Nanobody variants against a Lolium exonuclease domain

A histidine on a loop between a helix and a strand marked the middle of the binding site. The target was a 3'-5' exonuclease domain-containing protein from Lolium, possibly only one domain of it. Every structure and binding outcome described here was computed, not measured.

Target sequence: MEHLARNPAPLTQVYHLMAEGMSFKVMVALRARRVEKWIKCVKRDYLENAPIKCVGLDCEFTNPREGDQRAAILQLSAVSENLVFQICRADEVPQALKEFLQDGSIRFCGAAIGKDVEKLSPYDIHITSAYDLQ

Starting nanobody: EVQLVESGGGLVQAGGSLRLSCAASGSISGIYISRWYRQAPGKQRELVASILSDGSTYYVDSVKGRFTISRDNAENTLYLQMNSLKPEDTAVYYCWDLIGSDGIRHYWGQGTQVTVSS

Computed backbone of the complex, before any changes:
Amino acid sequence: MEHLARNPAPLTQVYHLMAEGMSFKVMVALRARRVEKWIKCVKRDYLENAPIKCVGLDCEFTNPREGDQRAAILQLSAVSENLVFQICRADEVPQALKEFLQDGSIRFCGAAIGKDVEKLSPYDIHITSAYDLQ
Amino acid sequence: EVQLVESGGGLVQAGGSLRLSCAASGSISGIYISRWYRQAPGKQRELVASILSDGSTYYVDSVKGRFTISRDNAENTLYLQMNSLKPEDTAVYYCWDLIGSDGIRHYWGQGTQVTVSS
């Protein structure tokens, strides 16, 4: 028996993944409070003392046939810590996330980042330092 | 390679108007988002207004109804029409663009001073 549908029930889960001998932690979050915790930990553990603060950014988008297109999923990566925030279904967008993304001292990098930055604007999220490395 | 140059700042009495311009030059393949920021003395730089590629606009509450952001895509020029100016609007105003050139990245202008006297 094989399940083809993804189980939607766990709203916040932490996954430990291995890729090419490296360990990655992925937090899948629906709740603003989990996003706030992720940010606090990443700032403390990886960014506070870094000479150059870099965070990977990627988005998935809503279906444009269901209304104005916006980010559906926001993905953030700092070293081995990864957040997958289901922003379009979240209880709220926390102020800590808005402040994190507006912090000009943090470089947010991603492929084709222009659309990602644009489609976060409906959430009152205005990324200040955005770089496309591809 | 890409330069943003603001103009149109100056001294104006409360209740007056100014129009800021920001010309983008260089190797530009497209502009995704344009914004105006401002920084008053002793304060952090704050977002004032944004305009997206589809023409959608966003404003901070303190300027809604008084300021209008617009862009001339043919001339790669961003505008801020500032009406009903108040002394608290006094700041250095900066343009910010997210631009495709050799990759996508943001750029800042050098700023233009706006001073509103009471």

Numbering ran sequentially along each chain, not by an antibody scheme. In the starting model that histidine, target His126, lay against binder Arg35, Leu47 and Tyr58. The binder's CDR1 and CDR2 loops met the target helix from Gly114 to Ser121, while CDR3 followed the target strand from Ser129 to Asp132. Each variant was compared with its parent sequence, the best design up to that point.

The first variant was Gly103Thr in CDR3, where the glycine only grazed target Asp132. The result was a predicted gain, and the replacement was kept. Threonine made only light contact with target Asp132 and Gln134. Elsewhere, binder Tyr37 gained a hydrogen bond to target Thr128, while CDR2 lost contacts with target Glu118, including a like-charge approach by binder Asp54. A stiffer loop or reduced repulsion may have contributed.

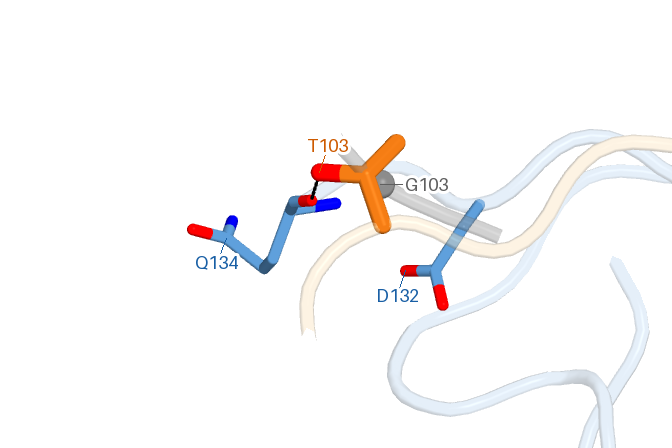
Gly103Thr beside target Asp132 and Gln134, with the old side chain gray, the new one orange and target residues blue. Only one of the repeated predictions is pictured each time, with dashes for its possible hydrogen bonds; the text goes by what most predictions agree on, which may be fewer bonds.

His106Leu replaced a CDR3 histidine that rested on target Ser129 and Tyr131 and hydrogen-bonded to the backbone of Ala130. Predicted affinity fell sharply, and the variant could not be placed reliably on the target. Leucine's side chain cannot form hydrogen bonds, which probably mattered beside exposed strand backbone.

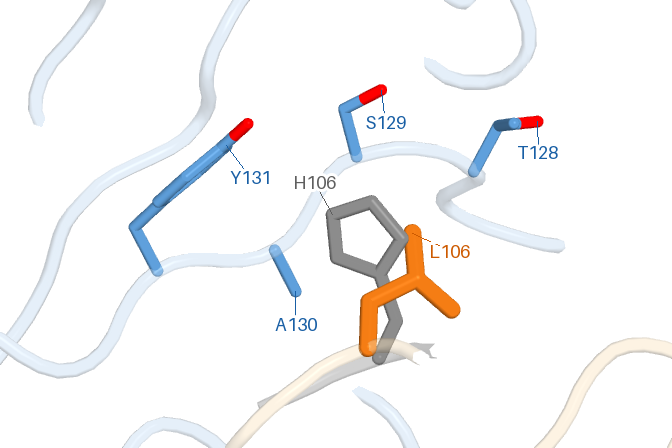
His106Leu overlaid on the parent pose, with target Thr128, Ser129, Ala130 and Tyr131.

In CDR2, Tyr58Val exchanged a ring that lay across target Ser121, Pro122 and His126. This variant underperformed badly in silico and gave no dependable binding geometry. A short, branched valine presumably could not cover the surface spanned by the flat ring.

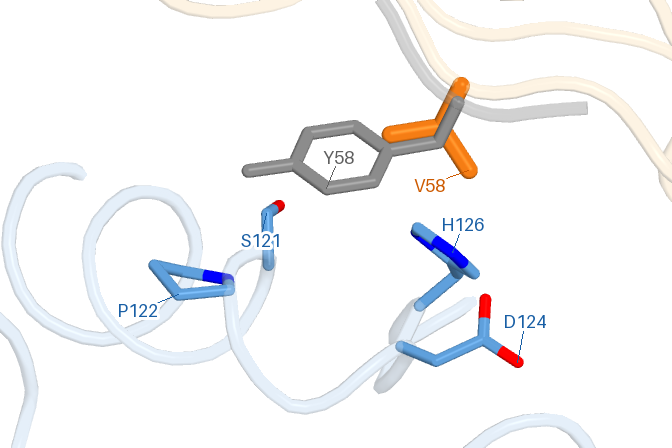
Tyr58Val with target Ser121, Pro122, Asp124 and His126.

Tyr32Leu altered a CDR1 residue that leaned on target Gly114 in the helix. Computed binding went down steeply, and the model of the complex was uncertain. Glycine leaves a flat patch on a helix, which may have suited a ring better than a branched side chain.

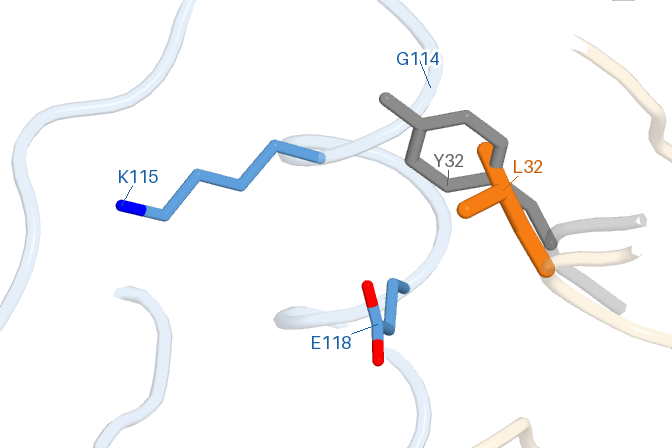
Tyr32Leu with target Gly114, Lys115 and Glu118.

Also in CDR1, Arg35Ile replaced an arginine that contacted target His126 and donated a hydrogen bond to the backbone of Ile127. It brought a large predicted loss, with no trustworthy placement of the binder. The likely reason was that isoleucine had neither the reach nor the donor group for that bond.

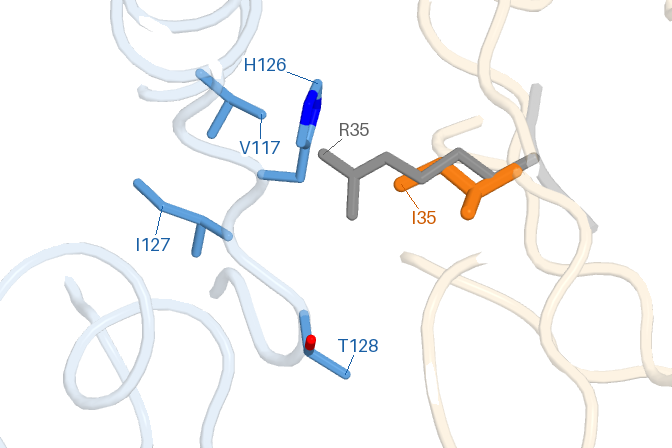
Arg35Ile overlaid on the parent pose, with target Val117, His126, Ile127 and Thr128.

Arg35Glu put an acid in place of the same arginine, next to target His126 and Ile127. It too was predicted to be very harmful, and no clear binding mode emerged. Glutamate is polar but cannot donate to a backbone carbonyl, so polarity alone appeared insufficient.

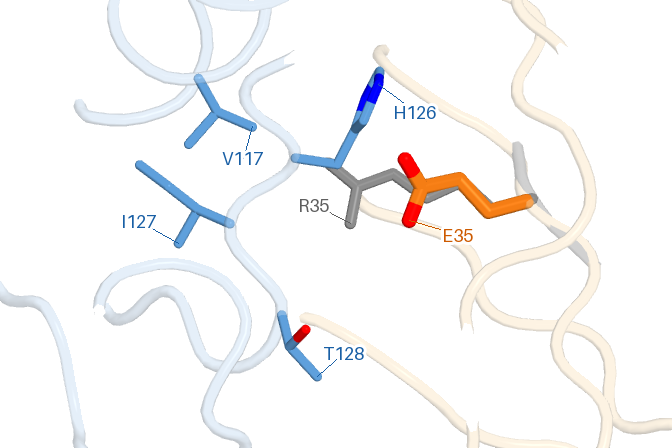
Arg35Glu overlaid on the parent pose, near target His126 and Ile127.

Asp102Glu + Ile104Ala changed CDR3 in two places. The aspartate had brushed target Asp132 and Gln134, and the isoleucine had sat against target Gly114 and Asp132. Predicted affinity rose, and this variant became the parent sequence. The backbones of Glu102 and Ala104 hydrogen-bonded to target Gln134 and Asp132, respectively. Binder Tyr32 now met target Glu118, binder Thr103 settled against target Asp132, and binder His106 fitted closer to target Ala130. Less bulk at 104 may have let the loop lie nearer the strand, though this variant alone could not separate the two replacements.

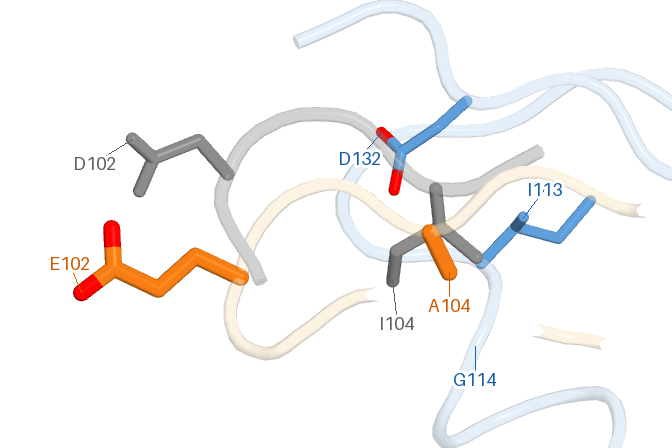
Asp102Glu + Ile104Ala with target Ile113, Gly114 and Asp132.

Thr103Tyr placed a ring where the binder's threonine touched target Asp132. It underperformed the parent sequence in silico and was dropped. Tyrosine contacted both Asp132 and Gln134 of the target, so the contacts did not explain the loss. The compact threonine may have supported the loop's shape better.

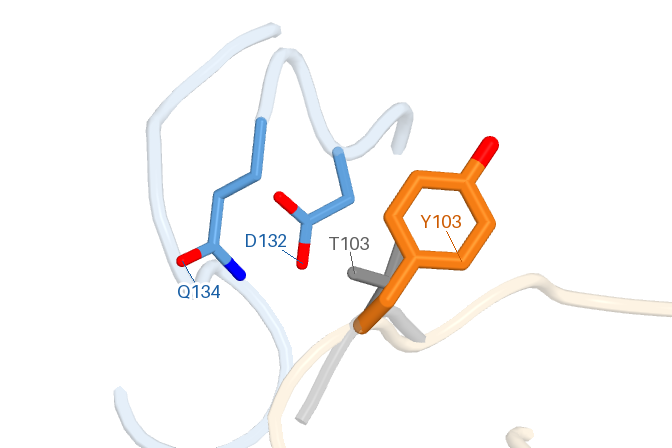
Thr103Tyr with target Asp132 and Gln134.

Leu52Tyr enlarged a CDR2 residue seated against target Ser121. The predicted loss was large, and the binder found no convincing position. There was perhaps too little room for a tyrosine beside the helix.

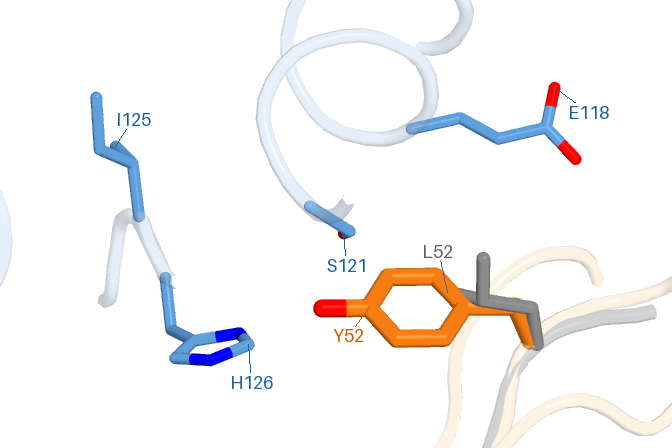
Leu52Tyr overlaid on the parent pose, with target Glu118, Ser121, Ile125 and His126.

Arg35Ile was then applied to the newer parent sequence, in which the arginine still met target His126 and the Ile127 backbone. Computed binding again went far down, without a reliable complex. The altered CDR3 apparently could not make up for the missing arginine.

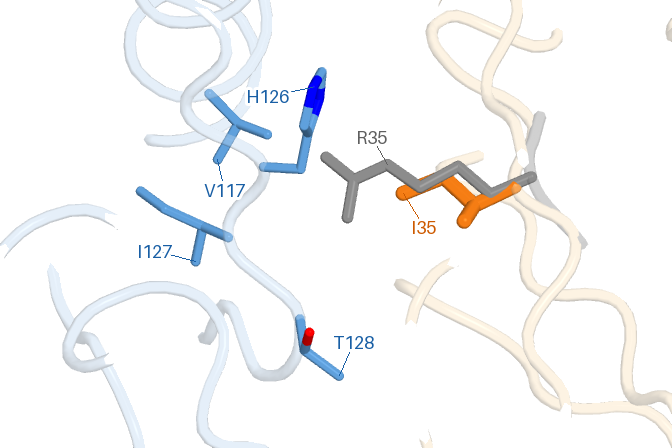
Arg35Ile overlaid on the newer parent pose, with target Val117, His126, Ile127 and Thr128.

Glu102Asp restored the original CDR3 residue at a position whose backbone bonded to target Gln134. It was predicted to be helpful and was carried forward. Aspartate made the same bond, so the contacts offered no reason for the preference. With position 102 restored, the advantage over the Gly103Thr design could be assigned to Ile104Ala.

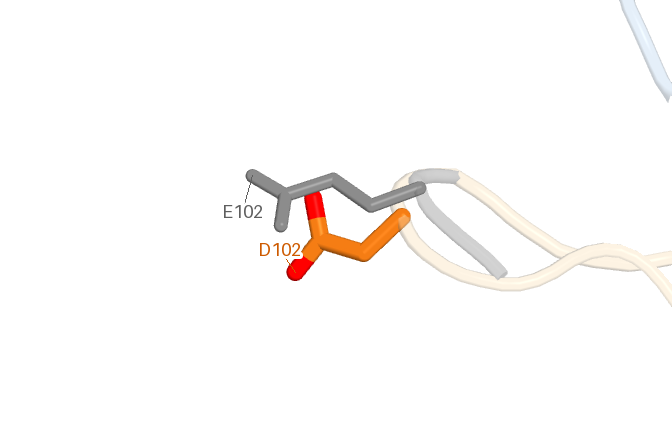
Glu102Asp, with no target residue near enough to be drawn.

Tyr32Leu was repeated on this parent sequence, where the tyrosine touched both Gly114 and Glu118 of the target. Predicted affinity fell a long way. Leucine kept the Gly114 contact but not the one with Glu118, and binder His106 lost its close fit to target Ala130. The ring may have helped to seat the binder as a whole.

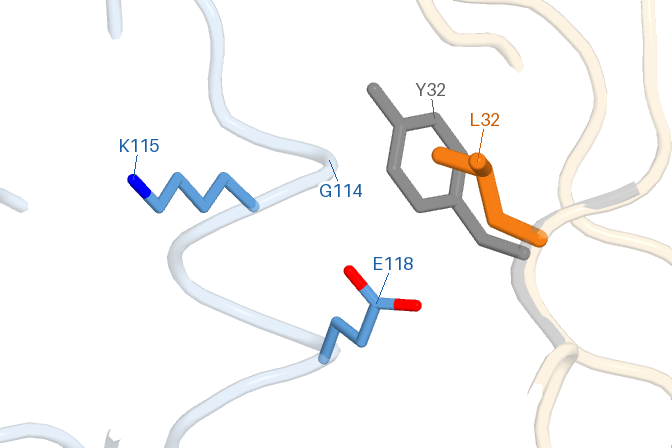
Tyr32Leu in the newer parent sequence, with target Gly114, Lys115 and Glu118.

His106Ile replaced the binder histidine that now lay along target Ser129, Ala130 and Tyr131 and bonded to the Ala130 backbone. A heavy predicted loss followed. Isoleucine still touched Ser129 and Ala130, and binder Leu98 reached target Gly114, but the side-chain hydrogen bond and the Tyr131 contact were gone. As with leucine, nonpolar bulk seemed a poor substitute for a polar ring.

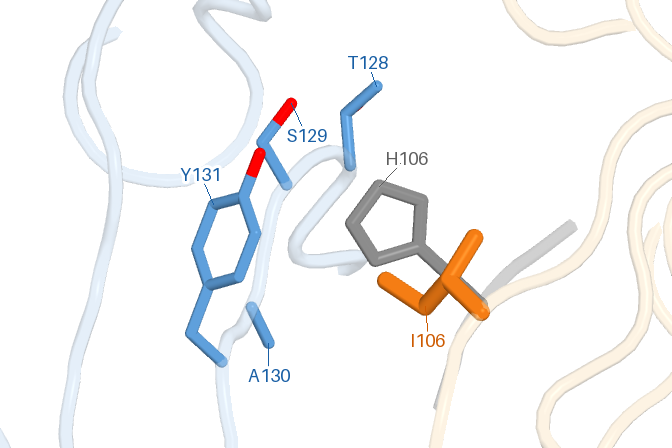
His106Ile with target Thr128, Ser129, Ala130 and Tyr131.

Ala104Ser added a hydroxyl to the CDR3 residue whose backbone bonded to target Asp132. The variant outperformed the parent sequence in silico and took its place. Serine kept that bond and added no contact of its own. Instead CDR1 shifted: binder Ile31 met target Gly114 and Lys115, binder Tyr32 left Gly114 and Glu118, and binder Ile33 left target Val117. The gain may have come from this reseating, although the contacts did not show how serine caused it.

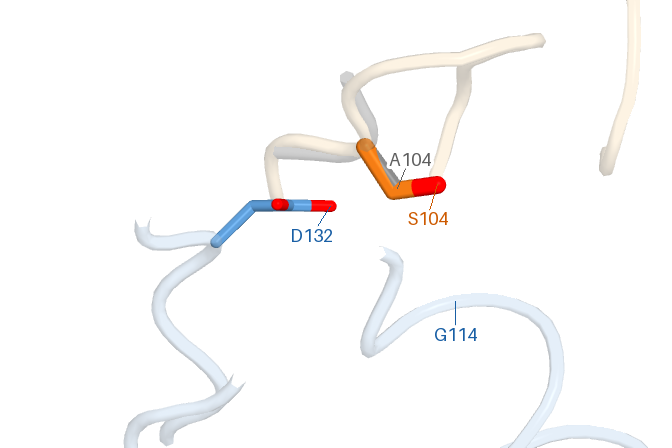
Ala104Ser with target Gly114 and Asp132.

Thr103Glu + His106Ser changed the binder threonine resting on target Asp132 and the histidine spanning target Ser129 to Tyr131. The pair was predicted to be strongly harmful and was not kept. Glu103 only skimmed Asp132, while Ser106 hardly reached target Thr128 and Ala130 and lacked histidine's hydrogen bond. CDR1 moved partly back to its earlier contacts, and binder Tyr37 loosened against Thr128. The other results at 106 made the histidine's removal a likely cause, but an acid beside target Asp132 could also have contributed.

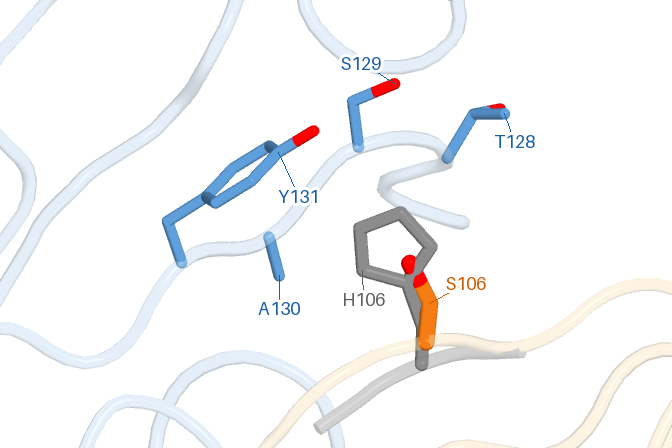
His106Ser with target Thr128, Ser129, Ala130 and Tyr131.

The best design overall was Gly103Thr + Ile104Ser relative to the start. It far outperformed the starting nanobody in silico, and its interface was predicted with confidence.

Final nanobody: EVQLVESGGGLVQAGGSLRLSCAASGSISGIYISRWYRQAPGKQRELVASILSDGSTYYVDSVKGRFTISRDNAENTLYLQMNSLKPEDTAVYYCWDLIGSDTSRHYWGQGTQVTVSS

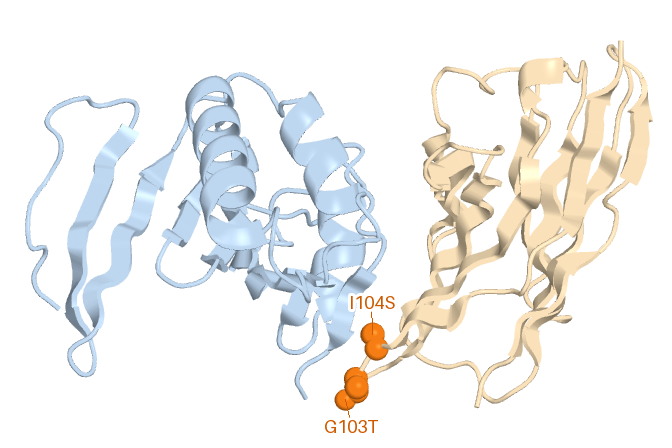
The whole final complex, with the target pale blue, the binder pale orange and side chains that differ from the start as orange spheres.

The predictions favored a binder that hydrogen-bonded to this target's exposed backbone and covered the surface around target His126. Binder Arg35 supplied a long donor for target Ile127, binder His106 a polar ring for the strand at Ala130, and binder Tyr58 a broad ring over target Ser121, Pro122 and His126. Binder Tyr37, Trp96 and Trp108 surrounded target Thr128 but were never varied. The predicted gains lay in CDR3, beside target Asp132 and Gln134, where compact residues did best: aspartate over glutamate at 102, threonine over glycine or tyrosine at 103, and serine over alanine or isoleucine at 104.

The models disfavored isoleucine or glutamate at binder position 35, aliphatic side chains at 106, a small valine at 58, and a bulky ring at 52 or 103. They also preferred tyrosine to leucine at 32, although that ring had left the interface in the final model.